# Interface mutations in a minibinder against a DUF3841 protein

The target is a DUF3841 domain-containing protein from Bacillota.

Target sequence: MAKYQMKYSFEWGSGVCLWSTNEAAEIKFRDVVDERQLPISHKLKDLLWYLVAYYDTMLDMDNAPAISPWWTGEDELMFNKKQKFAYAQLCQELGKEYEIIYAAENCI

Starting binder sequence: SARAYQRYWRRLIREFAPLFENSWEEEEALSGEQRRRKAEVLPILIPFLNRIVAADRAAGGGEPGYWRRAAEARR

Predicted structure:
Amino acid sequence: MAKYQMKYSFEWGSGVCLWSTNEAAEIKFRDVVDERQLPISHKLKDLLWYLVAYYDTMLDMDNAPAISPWWTGEDELMFNKKQKFAYAQLCQELGKEYEIIYAAENCI
Amino acid sequence: SARAYQRYWRRLIREFAPLFENSWEEEEALSGEQRRRKAEVLPILIPFLNRIVAADRAAGGGEPGYWRRAAEARR
């Protein structure tokens, strides 16, 4: 059984994409997980930051919570390809001590 | 306006997309110049992220994730 359980999900304005979902994770990482605290590669941390920023460009702040008209199918494809790769690498690099629940499909 | 700002950042972030990989093979293929560019680009994202995070927190009374919850509630 994994010691730490987290949800992989993007939320506008959150600054993160990982969320603690069991008590052990909440104690060690708090509710909102700062990926810099995770034992993952520098390049994966960089990719996650990029994805969080990219996801935030979807929101039309002048007409929130509407999705902006400049967010197109191309953005959807690019974001989803990269975020799926990032999820696979999170699972691989964190190993059996972590369970990362995939919830990003509900973000697009 | 917030729209012009966000359109600018979306365009900029899409320009950076080749530096942020779909596979580690692509990352390993980056040139030294591309790696230096990647390192320069990452700090540029911070002011944008901070502004959006602050706006969401203000709209949600300090609770993160306000915009997404508001969108879900409208369905």

All structures and effects on binding are computational predictions, not measurements.

## Helices 1, 3 and 4

The first variant combines F48I and A71W, which together are predicted to destabilize the complex. In the starting design, binder Phe48 rests on target Ala53, Asp56 and Thr57, and binder Ala71 fits against target Trp12 and Pro65. The variant cannot be placed reliably on the target. Loss of the aromatic ring or crowding by tryptophan could be responsible. The starting design remains the current lead.

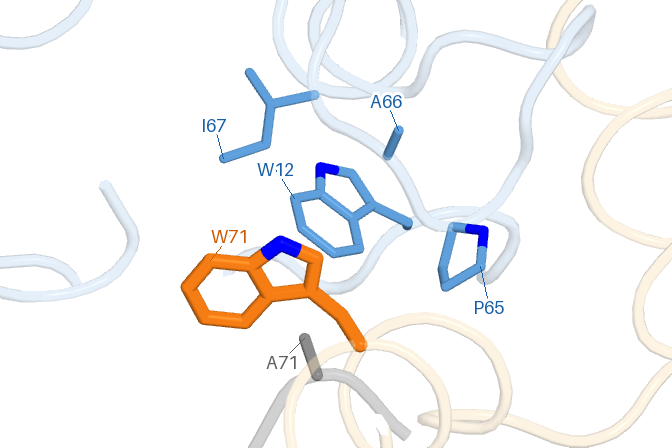
A71W near target Trp12 and Pro65, with the old side chain in gray, the new one in orange and target residues in blue. Dashes in these pictures mark polar contacts in a single prediction; the text goes by what most predictions agree on, which may be fewer bonds.

Swapping in R3D and R14D gives a weaker predicted binder. Binder Arg3 originally forms a salt bridge with target Asp60, and binder Arg14 with target Glu74 and Asp75. Aspartates would plausibly be repelled by these acidic patches, although the variant's binding geometry is too uncertain to confirm this.

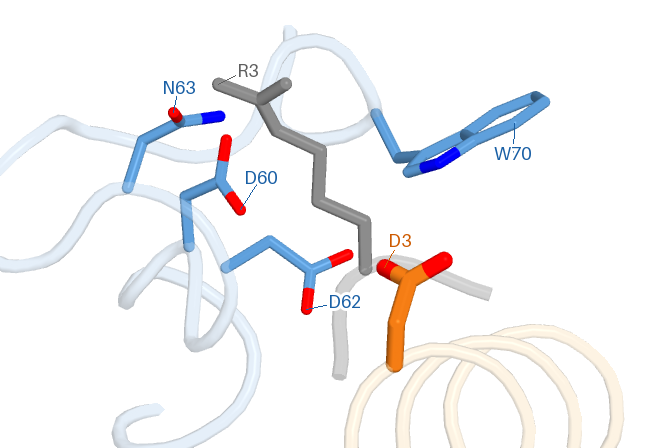
R3D beside target Asp60, Asp62 and Trp70.

Given A17L, the binder is expected to bind the target less well. The leucine keeps the backbone hydrogen bond that binder Ala17 makes to target Lys82, and adds packing against target Tyr50, Tyr54, Met78 and Lys82. The contacts alone do not explain the decline; the space may simply suit a smaller side chain.

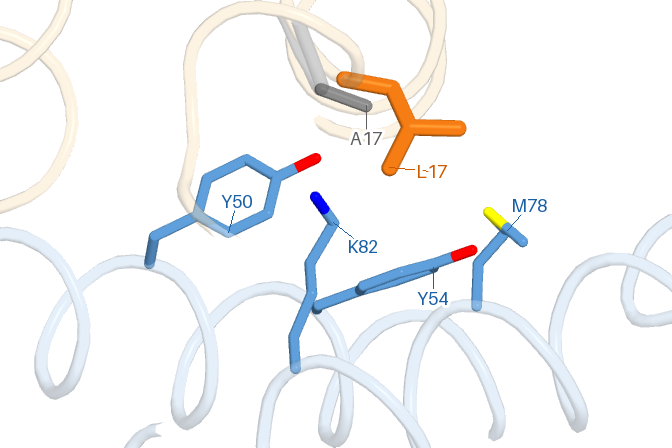
A17L among target Tyr50, Tyr54, Met78 and Lys82.

Predicted binding after G65H is weaker. Binder Gly65, in the loop before helix 4, only grazes target Glu11 and Trp12, and no dependable arrangement emerges with histidine. Glycine may allow a turn that a larger residue disfavors.

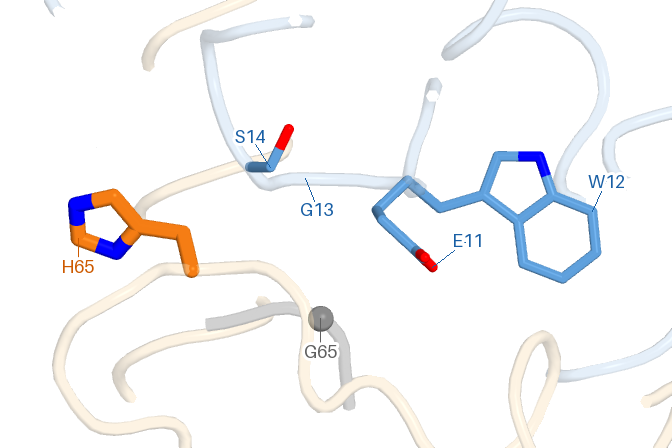
G65H, overlaid on the earlier design's pose, near target Glu11, Trp12, Gly13 and Ser14.

## The loop after helix 1 and the target's acidic patches

The E21P mutant looks like a large improvement in the predictions. In this binder loop, glutamate and proline alike make only marginal contact with target Leu47, Lys82 and Phe85. Some interactions elsewhere disappear, including the salt bridge from binder Glu27 to target Lys43, so direct contacts do not account for the gain. Proline may stiffen the loop in a shape suited to binding. This variant becomes the current lead.

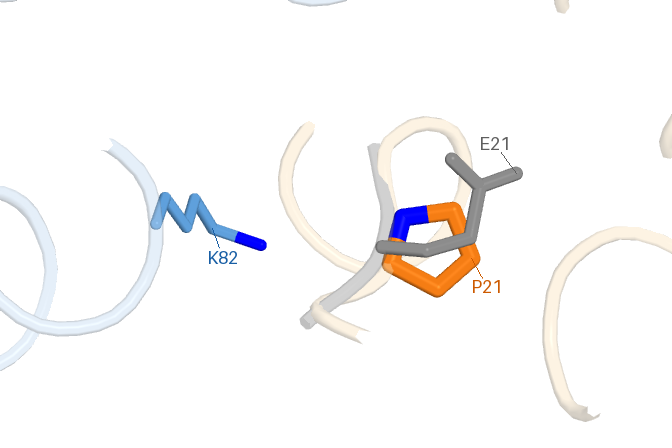
E21P near target Lys82.

The R7K/N22D variant probably binds about as well as the current lead, as modelled. Lysine at binder position 7 lies against target Trp70 just as arginine does. Binder Asp22 gives up asparagine's hydrogen bond to target Lys82 but packs against target Lys81, Lys82 and Phe85, possibly an even exchange. Neither mutation is kept.

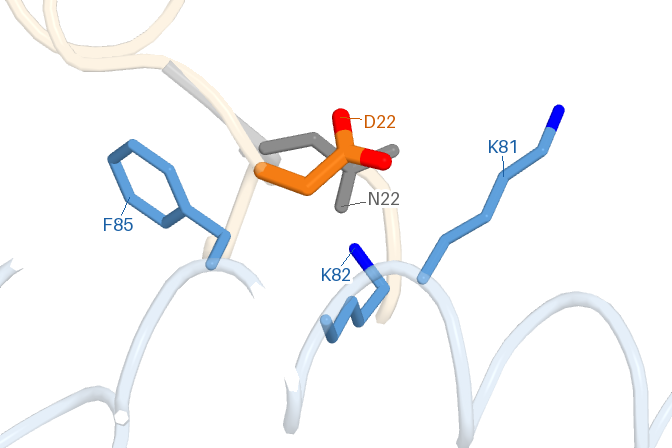
N22D beside target Lys81, Lys82 and Phe85.

R3E with R74P leaves the computed stability of the complex essentially unchanged. Binder position 3 loses its salt bridge to target Asp60 and now holds a negative charge near target Asp62, while binder position 74 loses contact with target Pro65. Both arginines may be dispensable, or new contacts elsewhere, such as a hydrogen bond from binder Arg68 to target Tyr55, may compensate. The current lead stands.

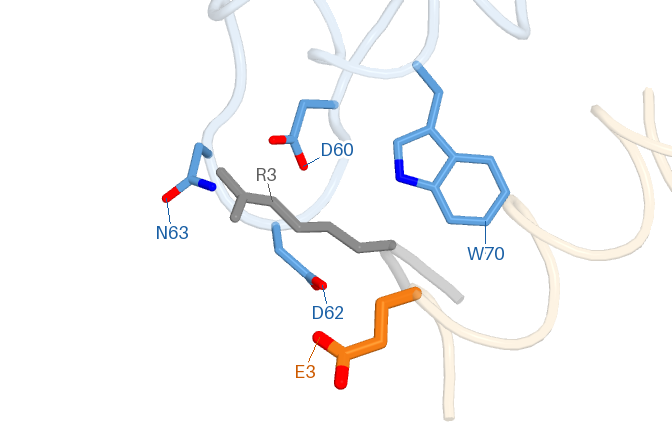
R3E near target Asp60, Asp62 and Trp70.

With N22D and W24L swapped in, the binder is predicted to perform much like the current lead. Binder Trp24, on helix 2, spans target Lys43, Leu44, Phe85 and Gln89 and hydrogen-bonds to the last. Leucine retains only the packing on target Phe85 and Gln89. A new salt bridge from binder Asp22 to target Lys81 may offset that loss. The pair is not carried forward.

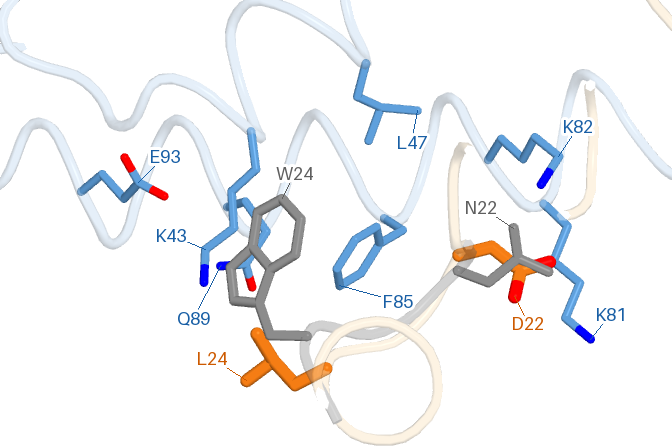
W24L and N22D with target Lys43, Lys81, Lys82, Phe85 and Gln89.

If given R10H and N22P, the binder is expected to bind better. Binder His10 keeps arginine's packing against target Thr57, Trp70 and Asp75. It hydrogen-bonds to that aspartate in place of the salt bridge and drops a bond to the backbone of target Trp70. Binder Pro22 trades a hydrogen bond to target Lys82 for packing and may further stiffen the loop. Their contributions cannot be separated, and both enter the current lead.

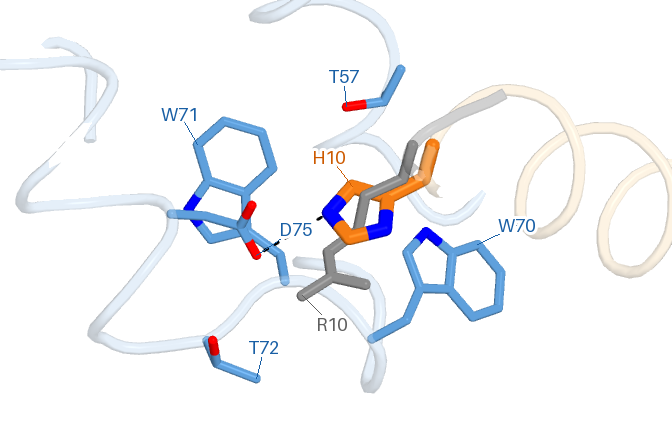
R10H among target Thr57, Trp70 and Asp75.

Modelled binding after R14H and W24Y is weaker. Binder His14 hydrogen-bonds to target Asp75 but lacks arginine's salt bridges to target Glu74 and Asp75 and its contact with target Tyr54. Binder Tyr24 keeps the hydrogen bond to target Gln89 but no longer reaches target Leu44 or Phe85. Either set of losses could matter, and both mutations are dropped.

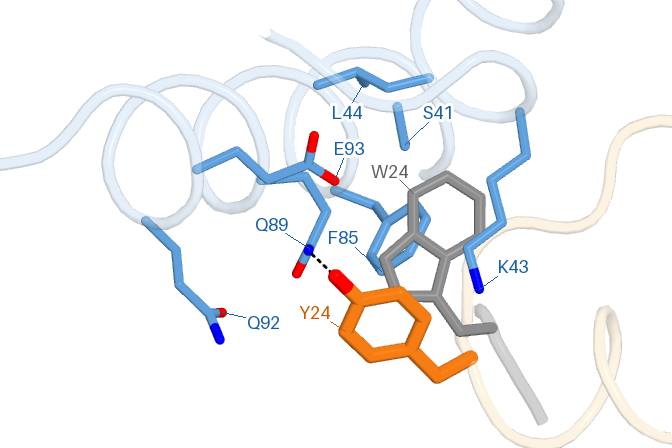
W24Y near target Lys43, Leu44, Phe85 and Gln89.

## Helix 3 and the target surface around Ala53

The L42R/I46W mutant looks roughly neutral in the predictions. Binder Leu42 lies against target Asp46, whereas arginine leans on target Trp49 and approaches the like charge of target Arg36. Binder Trp46, despite its size, makes less contact with target Trp49 than isoleucine does. Contacts elsewhere are both gained and lost, and the current lead is retained.

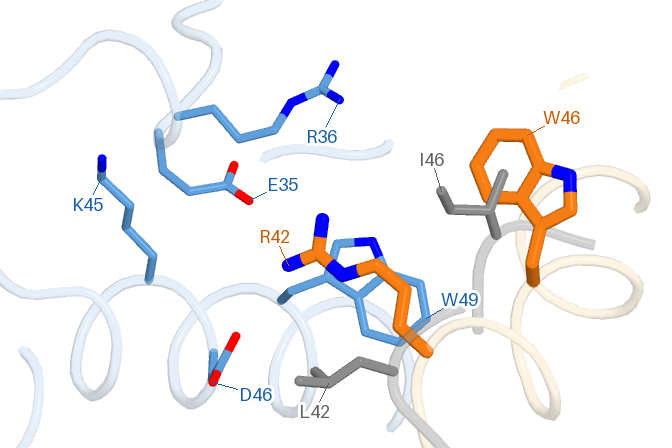
L42R and I46W near target Arg36, Asp46 and Trp49.

The W9I/L49R variant is predicted to bind about as well as the current lead. Binder Ile9 settles against target Thr57, which tryptophan only brushes. Binder Arg49 preserves leucine's packing on target Val52 and Ala53, adding a salt bridge to target Glu35 and a hydrogen bond to the backbone of target Gly15. The cost of desolvating arginine, or reduced packing by binder Arg14, may cancel these gains. The variant is set aside.

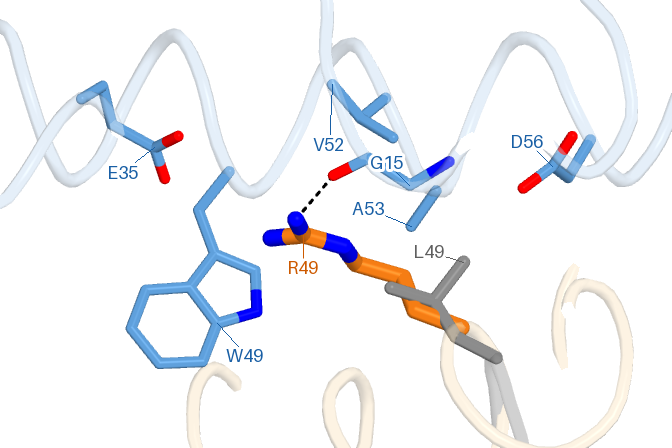
L49R with target Gly15, Glu35, Val52 and Ala53.

L49V with I52M is predicted to stabilize the complex. The partners are unchanged: target Val52 and Ala53 for binder position 49, and target Asp56 and Met61 for binder position 52. A shorter valine beside a flexible methionine may improve the fit, consistent with binder Ile13 regaining contact with target Ala53. Both mutations join the current lead.

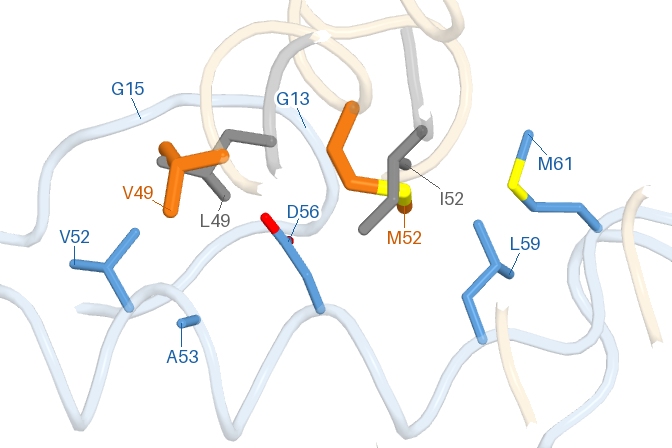
L49V and I52M against target Val52, Ala53, Asp56 and Met61.

## Around target Tyr50, Tyr54 and Pro65

Swapping in F20H and E27G yields a far weaker predicted binder. In the binder loop, Phe20 covers target Asp46, Leu47 and Tyr50. Histidine packs only against the tyrosine, although the backbone hydrogen bond to target Lys82 survives. Binder Gly27 loses glutamate's contact with target Lys43 and may loosen helix 2. Either mutation could drive the decline, and neither is kept.

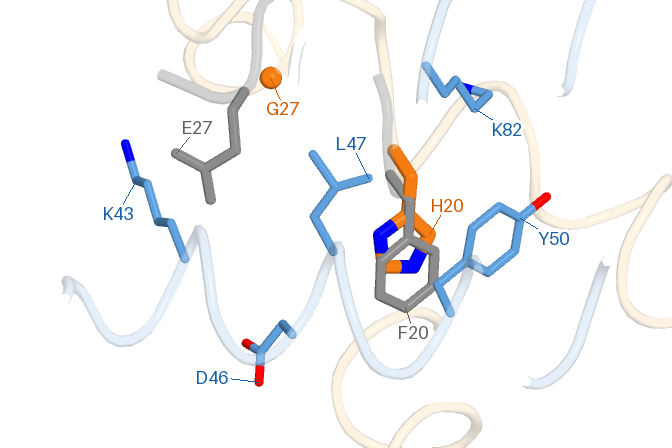
F20H and E27G near target Lys43, Asp46, Leu47 and Tyr50.

Given R14I and V53H, the binder is expected to bind much as before. Binder Ile14 retains only the contact with target Tyr54, losing both salt bridges. Binder His53 hydrogen-bonds to the backbone of target Gly13, which valine scarcely reaches. That bond may compensate, or the salt bridges may matter less than they appear to. The current lead is unchanged.

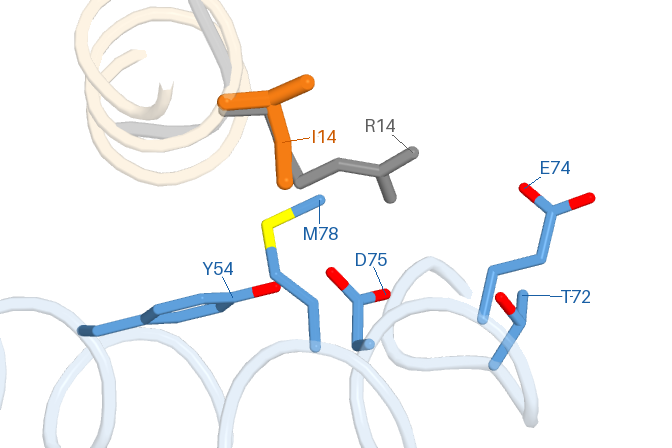
R14I beside target Tyr54, Glu74, Asp75 and Met78.

Computed binding after W9I and R74A is stronger. Binder Ile9 again packs against target Thr57, while binder Ala74 all but loses arginine's contact with target Pro65. Alanine may favor the end of helix 4, but neither mutation is tested alone, and W9I gives no net gain alongside L49R. Both are carried forward.

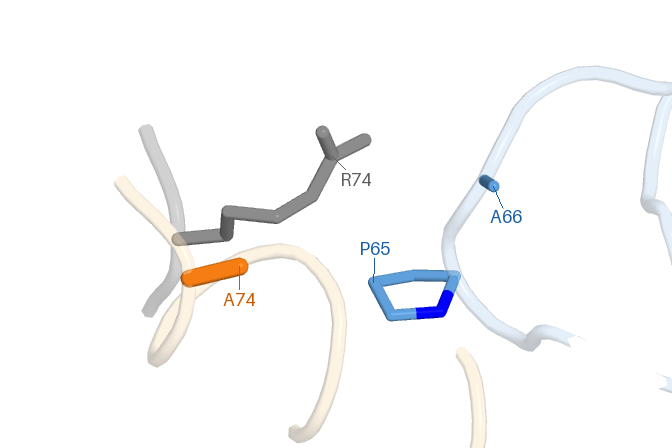
R74A near target Pro65 and Ala66.

## The whole interface

The best design carries W9I, R10H, E21P, N22P, L49V, I52M and R74A. It is predicted to bind far better than the starting design, with a confidently modelled interface.

Final binder sequence: SARAYQRYIHRLIREFAPLFPPSWEEEEALSGEQRRRKAEVLPILIPFVNRMVAADRAAGGGEPGYWRRAAEAAR

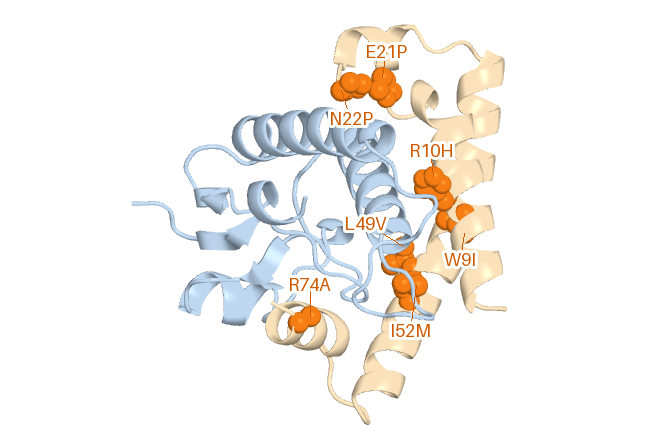
The final complex, with the target in pale blue, the binder in pale orange and side chains that differ from the start as orange spheres.

The predictions favor a binder with proline at position 21, the only mutation to give a gain on its own. It is flanked by binder Pro22 and by an aromatic Phe20 over target Leu47 and Tyr50. On binder helix 2, Trp24 and Glu27 meet target Lys43, though leucine at 24 is tolerated alongside N22D.

On binder helix 1, the favored combination is Ile9 against target Thr57, His10 and Arg14 facing target Asp75, and a small Ala17. On helix 3, it is hydrophobic Phe48, Val49 and Met52, covering the surface around target Ala53 and Met61. The binder's arginines at positions 3, 7 and 74 appear replaceable.

The predictions disfavor leucine at binder position 17 and histidine in place of Gly65. On the less direct evidence of paired mutations, they also disfavor aspartates at both 3 and 14, F48I with A71W, R14H with W24Y, and especially F20H with E27G. Extra bulk or an added salt bridge does not reliably improve predicted binding to this target.